The binder covers a mostly helical face of the target, where an exposed aromatic side chain and small neighbors form a greasy patch, flanked by backbone that is open to hydrogen bonding and by a rim rich in arginine. The target is an ARID domain-containing protein from Bilateria, and the binder is a 68-residue minibinder. ARID domains are best known for binding DNA.

Target sequence: GTPVNRIPIMAKQTLDLYELFRLVISKGGLVEVINKKLWREITKGLNLPSSITSAAFTLRTQYMKYLYPYECEKLKLSSLSELQSAIDGNRREGRRPGF
Starting binder: SKKEEIEDIISIFKDNGLDDLAKEFKEAVKKKDGKKNKKLAKKIKDKLEEKFGPPEDDFMDAVKELLS

Modelled complex:
């Protein structure tokens, strides 16, 4: 099928939420993606242009808004406390980006 | 391009319900007032942390670079 879960995002692109979910789950869930800094790989899998600035933040906020409750309900790959800890790891006060 | 980066960041603010920040950012990149822009970068970081948690580093790096 072709589920209609596409929403507009920055740079006149559309975000395929169904494919976003599939990609994030393939990496182990939202918490794993955040902890291992896998947003670049997910952006490539979505066929979004590599020139899009700061797609990671948009993908995370949209996943949290539309998809994370469903991930928790159906797959239970993480908890809200684990999510908060992963997001807090984004705090960069002199840190280099993860590899 | 730099213009495309600015437009991307404005769109990200709007996509997240932060239209006031989008307007402030748009004006700030035109004026290049260093002290005012340093304050705005902190305001942006604080607002994003409050609403969504700490933003990914590439976002704030891009914001700071464009405001510098």
């Amino acid at each position: 099928g072709t589920p209609v879960n596409r929403i507009p995002i920055m740079a006149k692109q559309t975000l395929d939420l169904y494919e976003l979910f599939r990609l994030v789950i393939s990496k182990g869930g939202l918490v794993e993606v955040i902890n291992k800094k896998l947003w670049r790989e997910i952006t490539k899998g979505l066929n979004l242009p590599s020139s899009i600035t700061s797609a990671a933040f948009t993908l995370r906020t949209q996943y949290m808004k539309y998809l994370y409750p469903y991930e928790c309900e159906k797959l239970k790959l993480s908890s809200l406390s684990e999510l908060q800890s992963a997001i807090d790891g984004n705090r960069r006060e002199g840190r280099r980006p993860g590899f | 391009s730099k213009k495309e980066e600015i437009e991307d960041i404005i769109s990200i603010f709007k996509d997240n319900g932060l239209d006031d920040l989008a307007k402030e950012f748009k004006e700030a990149v035109k004026k290049k007032d260093g002290k005012k822009n340093k304050k705005l970068a902190k305001k942006i970081k604080d607002k994003l942390e409050e609403k969504f948690g700490p933003p990914e580093d590439d976002f704030m790096d891009a914001v700071k670079e464009l405001l510098s």

On the target, F57 is the center of the patch, with A56, R60 and T61 around it. M10 and T53 lie toward one side, N90 and R91 toward another. The starting binder lays helix 1 along M10, T53 and F57, sets helix 3 and the loop after it against F57, R60 and R91, and rests helix 4 on S54 and F57. Both the structures and the outcomes below are computed from models of the two proteins together; none is measured.

### Trial 1: D8N/D15Q/K45Y/D57E

This variant changes two residues on helix 1, one on helix 3 and one on helix 4. In the starting binder, D8 hydrogen-bonds to T53, including its backbone, D15 lightly touches I9, M10 and Q62, K45 has no steady contact, and D57 forms a salt bridge with R92. The variant comes out ahead in the prediction and becomes the current lead, with all four mutations carried forward. N8 now rests on M10 and hydrogen-bonds to the backbone of A11, while the binder's E5 picks up a hydrogen bond to T53. Q15 settles on I9, Y45 grazes R91, and E57 keeps the salt bridge. The gain may come from holding T53 through E5 while N8 reaches new ground, but the four changes are not separated.

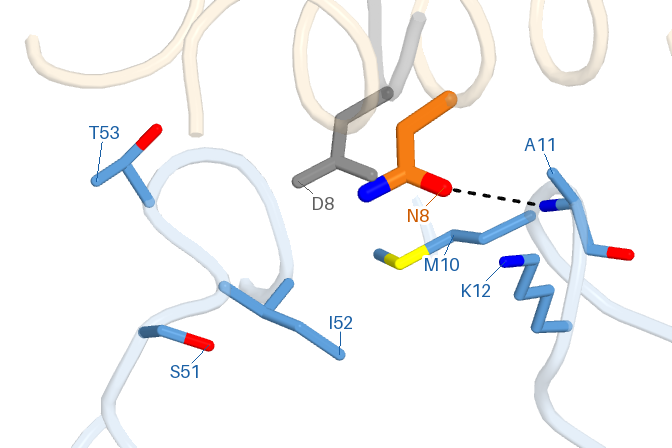
Close-up of D8N, old side chain gray and new one orange, with target residues M10, A11, K12, S51, I52 and T53 in blue. The close-ups each come from a single predicted structure, whose polar contacts are dashed; the text goes by what most predictions agree on, which may be fewer bonds.

### Trial 2: F59N

F59, on helix 4, lies against the target's S54 and F57. Here it becomes asparagine, a smaller and polar residue. The variant falls far behind the current lead in the prediction, so F59 stays. The model gives no trustworthy placement for the complex, so new contacts cannot be read from it. A likely reason is that asparagine cannot replace the apolar, aromatic surface that phenylalanine offers F57.

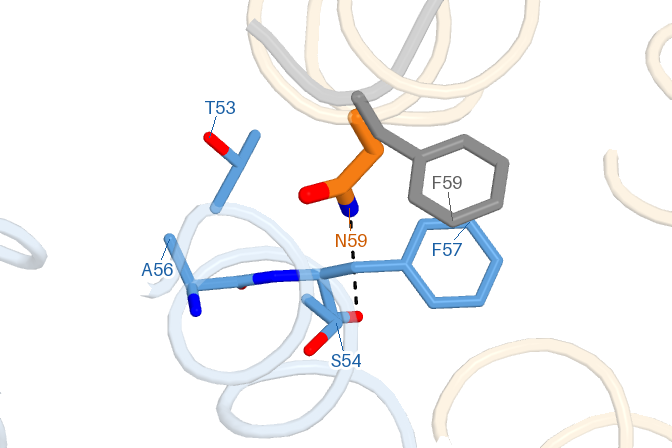
Close-up of F59N with target residues T53, S54, A56 and F57.

### Trial 3: I12F

I12 sits mid-helix 1, against M10 and F57. The mutation puts a larger, aromatic side chain there. It is computed to be favorable, a plain step up, and F12 joins the current lead. F12 covers F57, T58 and T61, giving up M10. Nearby, E5 now also leans on T53, and D58 meets S54 and hydrogen-bonds to the backbone of A55; Q15 loses its firm hold on I9. The extra size of phenylalanine probably lets it cover more of the patch.

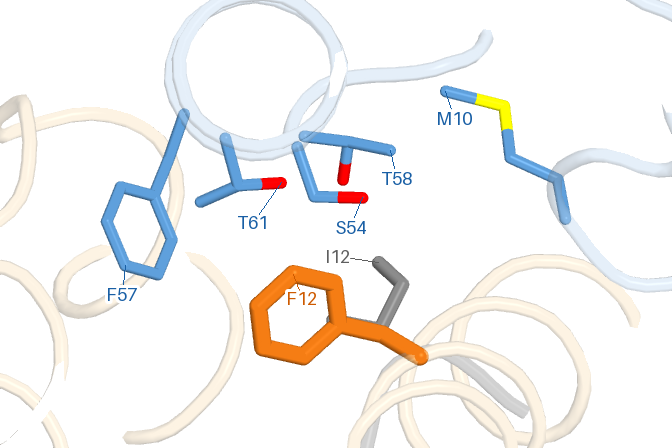
Close-up of I12F with target residues M10, S54, F57, T58 and T61.

### Trial 4: E5R/K42R/Y45L/E49D

In the current lead, E5 hydrogen-bonds to T53 and rests on it, K42 grazes F99, Y45 grazes R91, and E49 forms a salt bridge with R91. This variant changes all four, and comes out far behind in the prediction; none is kept. R5 still hydrogen-bonds to T53 but no longer rests on it, R42 loses its light touch, and L45 brushes R95 instead. D49 even pairs with both R91 and R95. These modest shifts do not explain so large a drop, and the mutations cannot be judged one by one.

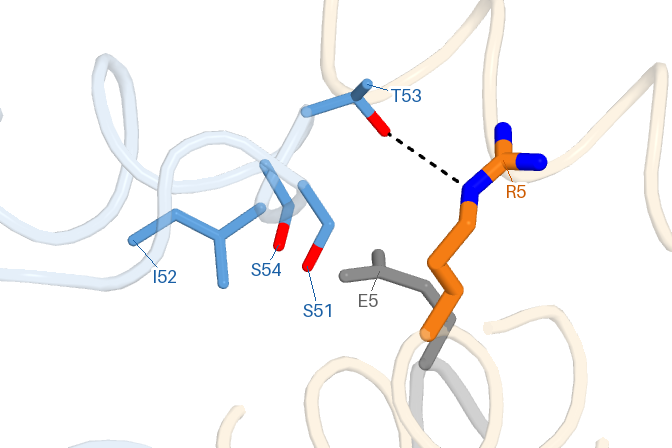
Close-up of E5R with target residues S51, I52, T53 and S54.

### Trial 5: E5F/Y45P/P54A/A62S

Here E5, with its hold on T53, becomes phenylalanine, and Y45, which grazes R91, becomes proline. P54, in the loop before helix 4, becomes alanine; it covers I87, N90 and R91, and its backbone hydrogen-bonds to R60 and N90. A62, which just reaches T53, becomes serine. The variant is computed to be strongly unfavorable, and the current lead stands. The predicted complex is too uncertain to read contacts from. Proline within a helix commonly disturbs it, so Y45P is a possible contributor, but nothing here isolates it.

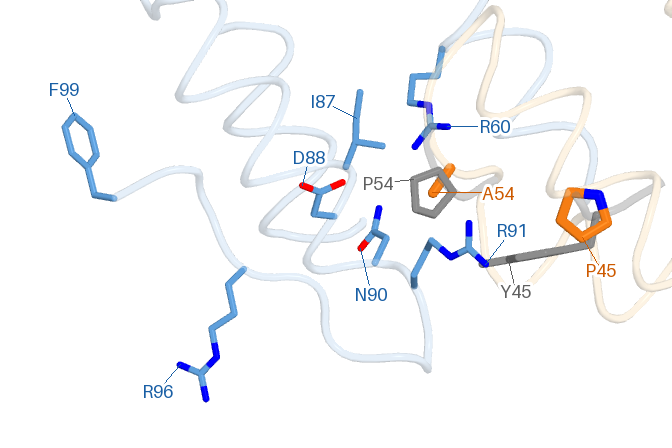
Close-up of P54A and Y45P with target residues R60, I87, D88, N90, R91, R96 and F99.

### Trial 6: D58L

D58, near the start of helix 4, lies against T53, S54 and A56, and its side chain hydrogen-bonds to the backbone of A55 and A56. Leucine replaces it. The prediction puts this variant far behind, and D58 remains. L58 sits on R40, T53 and A56, but both backbone hydrogen bonds are gone. E5 shifts to hydrogen-bonding with S54, and E56 no longer rests on N90. The probable cause is that leucine's apolar side chain cannot make the bonds that aspartate made.

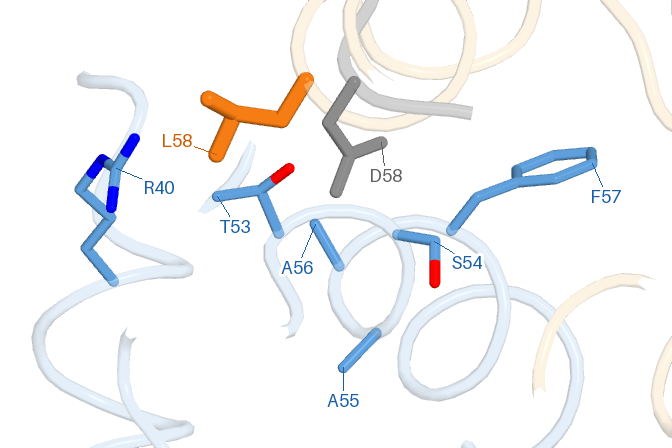
Close-up of D58L with target residues R40, T53, S54, A55, A56 and F57.

### Trial 7: E5I/Q15E/Y45K/E56D

The residues replaced are E5, which holds T53; Q15, which lightly touches P8, I9 and M10; Y45, which grazes R91; and E56, in the loop. E56 has the most to lose: it forms a salt bridge with R60, hydrogen-bonds to N90, and lies against A56 and F57. Far behind the current lead is where this variant lands in the prediction, and no change is retained. With no reliable predicted pose, its contacts are unknown. Lysine at 45 would bring positive charge back near R91, one possible penalty among four untested alone.

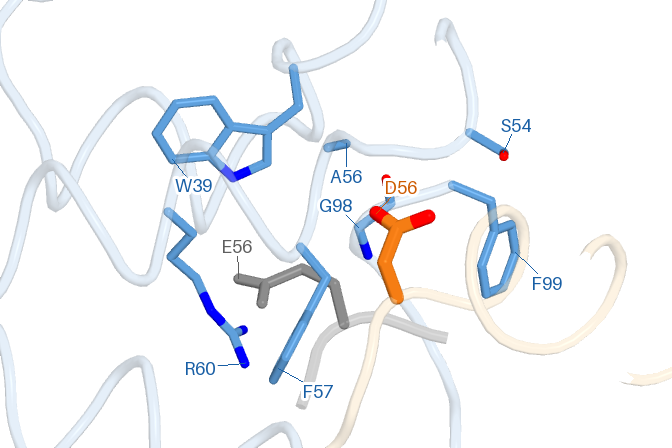
Close-up of E56D with target residues W39, S54, A56, F57, R60, G98 and F99.

### Trial 8: D58M

The same aspartate, with its two hydrogen bonds to the backbone of A55 and A56, is now replaced by methionine, long and flexible. The variant comes out behind in the prediction, plainly but less severely than D58L, and the current lead is unchanged. M58 keeps only T53, and E5 stops resting on that residue. Again the likely loss is polar: methionine does not replace the bonds to the target's backbone.

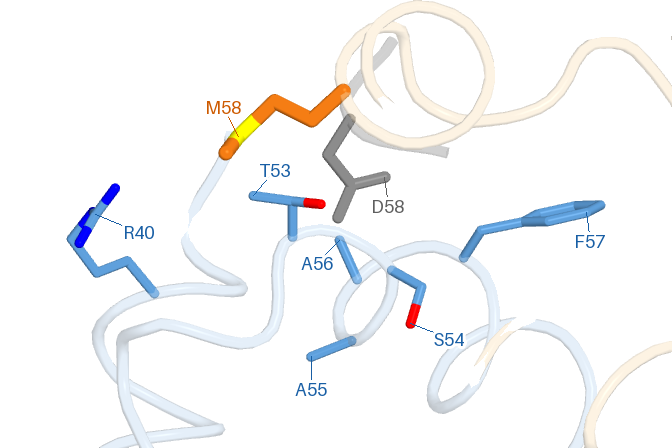
Close-up of D58M with target residues R40, T53, S54, A55, A56 and F57.

### Trial 9: D46W/F52L/E56M/F59L

D46 has no steady contact. F52, on helix 3, covers F57 and T61, and its backbone hydrogen-bonds to R60. E56 pairs with R60 and N90, and F59 lies on F57. With all four changed, the variant is computed to be far less favorable, and is set aside. W46 finds R96, L52 keeps F52's contacts, and L59 covers S54 and F57. M56 reaches W39, A56, F57 and R60 but loses the salt bridge and the bond to N90. That loss of charge is a plausible cause, though the group does not prove it.

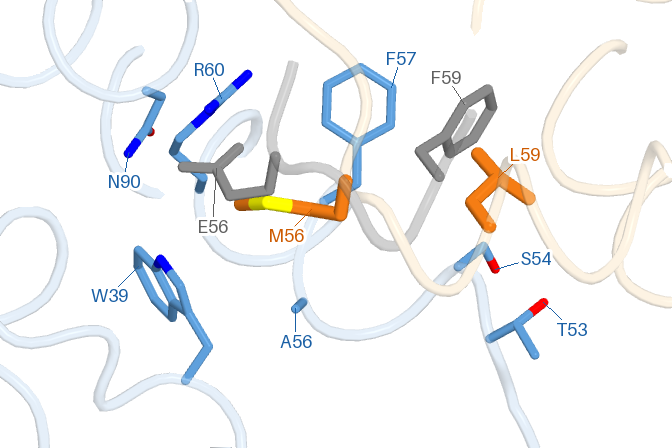
Close-up of E56M and F59L with target residues W39, T53, S54, A56, F57, R60 and N90.

### Trial 10: E49A/F52V/E56D/D58E

This variant trims E49, which pairs with R91, and F52, which covers F57 and T61. It also shortens E56 and lengthens D58, keeping both acidic. It comes out far behind in the prediction, leaving the current lead in place. A49 touches nothing steadily, and V52 keeps its packing but not its backbone bond to R60. D56 holds only S54, by a hydrogen bond, and E58 merely rests on S54. The result suggests that acid length matters at 56 and 58, but the losses at 49 and 52 are mixed in.

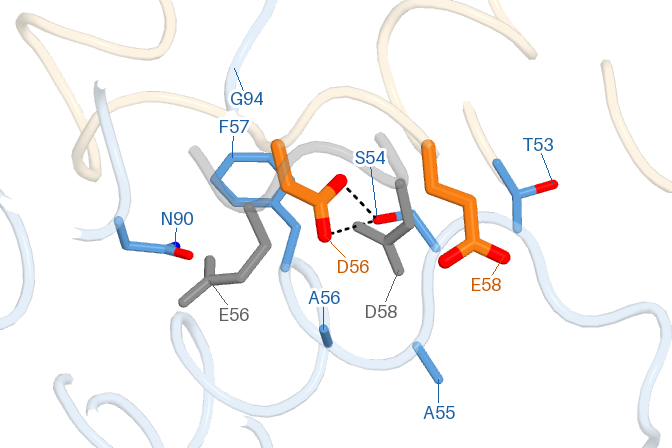
Close-up of E56D and D58E with target residues T53, S54, A55, A56, F57, N90 and G94.

### Trial 11: F59W

F59 rests on F57, and tryptophan is a larger aromatic in its place. The variant is computed to be unfavorable, by a plain margin, so phenylalanine is kept. W59 covers both S54 and F57, yet D58 no longer rests on T53 or S54, and E5 loses its packing against T53. The larger ring system may crowd its neighbors, costing more than its own added contact brings.

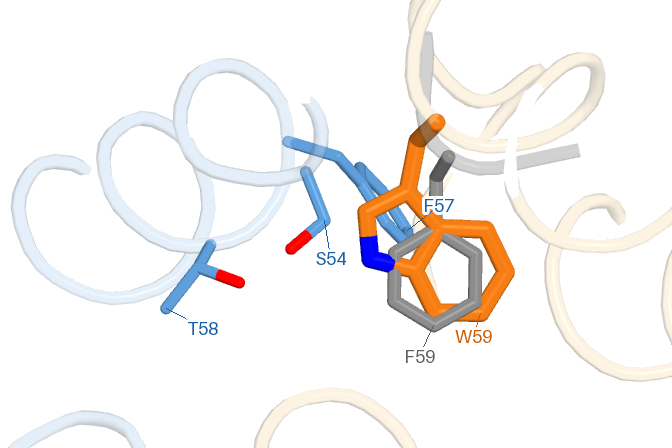
Close-up of F59W with target residues S54, F57 and T58.

### Trial 12: E56R

E56 forms a salt bridge with R60, hydrogen-bonds to N90, and lies against A56 and F57. Arginine reverses its charge. In the prediction this single mutation drops the variant far behind, and E56 stays. No dependable pose emerges, so R56 has no contacts to report. Putting a positive charge where the current lead pairs with R60 most likely turns attraction into repulsion.

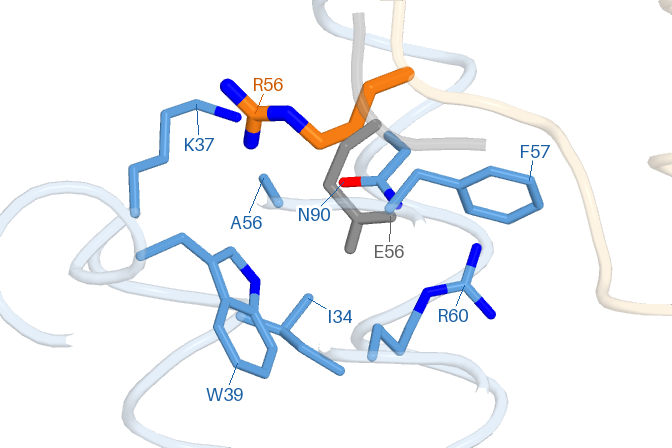
Close-up of E56R, the variant laid onto the earlier design's pose, with target residues I34, K37, W39, A56, F57, R60 and N90.

### Trial 13: Q15Y/P54D/E56T/D58N

Q15 touches P8, I9 and M10 lightly; P54 covers I87, N90 and R91; E56 pairs with R60; D58 bonds to the backbone of A55 and A56. All four change together. The variant lands far behind in the prediction, and nothing carries over. Y15 sits firmly on P8 and I9, but D54 keeps only R60 and R91, T56 only F57, and N58 little more than a brush with T53. Losing the negative charge at 56 probably hurts, alongside the other losses.

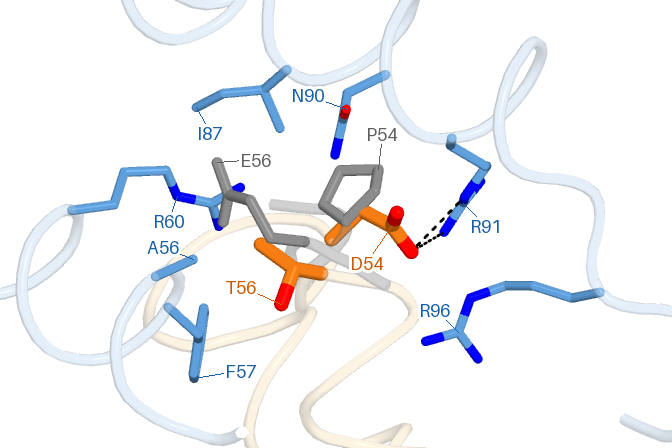
Close-up of E56T and P54D with target residues A56, F57, R60, I87, N90, R91 and R96.

### Trial 14: F12L

F12, carried in the current lead, covers F57, T58 and T61. Leucine keeps the position apolar but smaller and without a ring. The variant is computed to be far less favorable, and F12 stays. L12 reaches only F57, while S11 leaves M10 and A41 leaves F99. Leucine is probably too small to cover the two threonines, which I12 did not reach either.

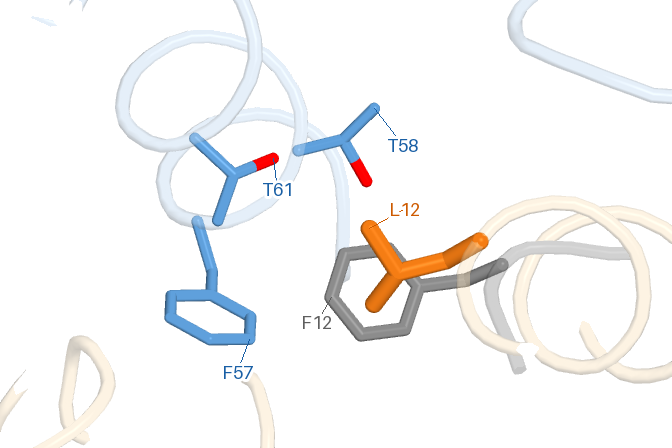
Close-up of F12L with target residues F57, T58 and T61.

### Trial 15: Q15F

Q15 only skims P8, I9 and M10. Phenylalanine offers that edge a broad apolar surface. Even so, the variant comes out behind in the prediction, by a plain margin, and Q15 is retained. F15 sits firmly on all three residues, and the only listed loss is E56's packing against N90. The contacts do not explain the result.

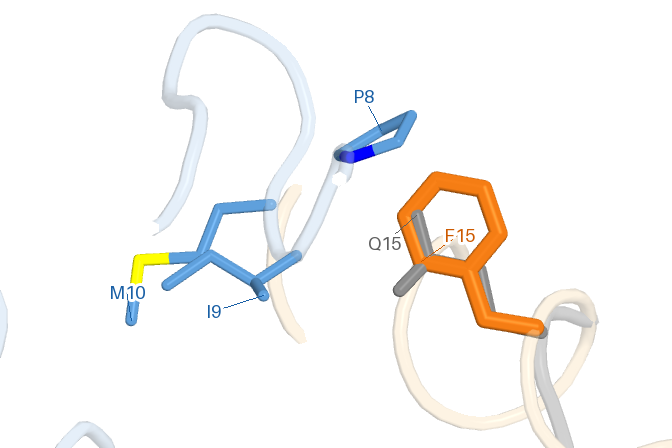
Close-up of Q15F with target residues P8, I9 and M10.

### Trial 16: N8W/A41I/E57K/F59W

N8 rests on M10 and bonds to the backbone of A11, A41 sits on F99, E57 lightly touches E93, G94 and R95, and F59 lies on F57. All four are replaced. The variant is computed to be unfavorable, plainly so, and the current lead holds. W8 spreads over M10, L48, I52, A55 and T58, with hydrogen bonds to T58 and the backbone of S54. I41 and K57 lose their contacts, and D58 loses its bond to the backbone of A55. As in F59W alone, bulk at 59 may disturb D58.

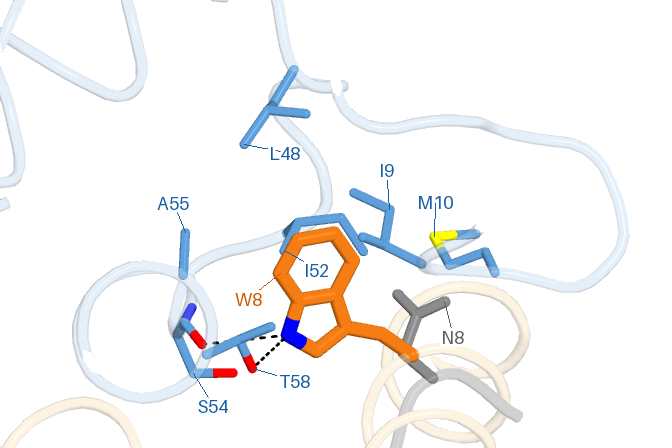
Close-up of N8W with target residues I9, M10, L48, I52, S54, A55 and T58.

The best design overall is the lead set by I12F, carrying D8N, I12F, D15Q, K45Y and D57E. It is predicted to be far better than the starting binder.

Final binder: SKKEEIENIISFFKQNGLDDLAKEFKEAVKKKDGKKNKKLAKKIYDKLEEKFGPPEEDFMDAVKELLS

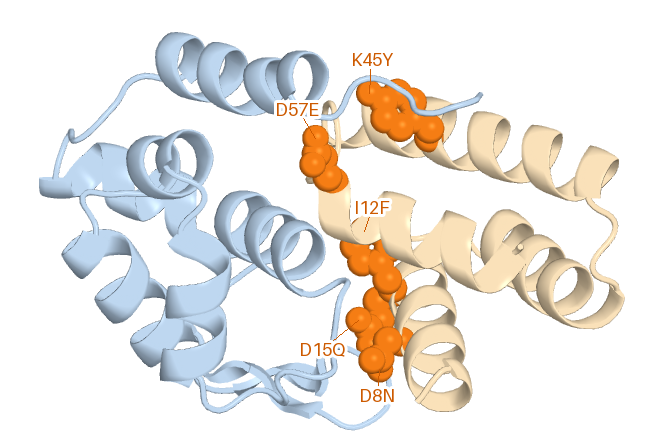
The whole final complex, target pale blue and binder pale orange, with side chains that differ from the start shown as orange spheres.

### What this target wants from a binder

The predictions favor aromatic side chains of the right size over the target's F57. Phenylalanine at binder position 12 does better than isoleucine or leucine, and at 59 it does better than asparagine or tryptophan. F52 also covers this patch, but its replacements were tried only in groups.

Beside the patch, the predictions favor short, acidic D58, which bonds to the backbone of A55 and A56. Leucine and methionine each fail to replace it; glutamate and asparagine fared poorly only in company. E56 suits R60 and N90, and reversing its charge is strongly disfavored. Its shorter or uncharged substitutes also sit in losing groups.

At the edges, E5 on T53, P54 by N90 and R91, and E49 paired with R91 look worth keeping, with less certainty, since no change there was tested alone. N8 and Y45 arrived together with other mutations, so their own value is unproven.

Avoid positive charge facing R60, apolar replacements at 58, and bulk added only to gain contact: Q15F and F59W both touch more at their own positions and still come out behind.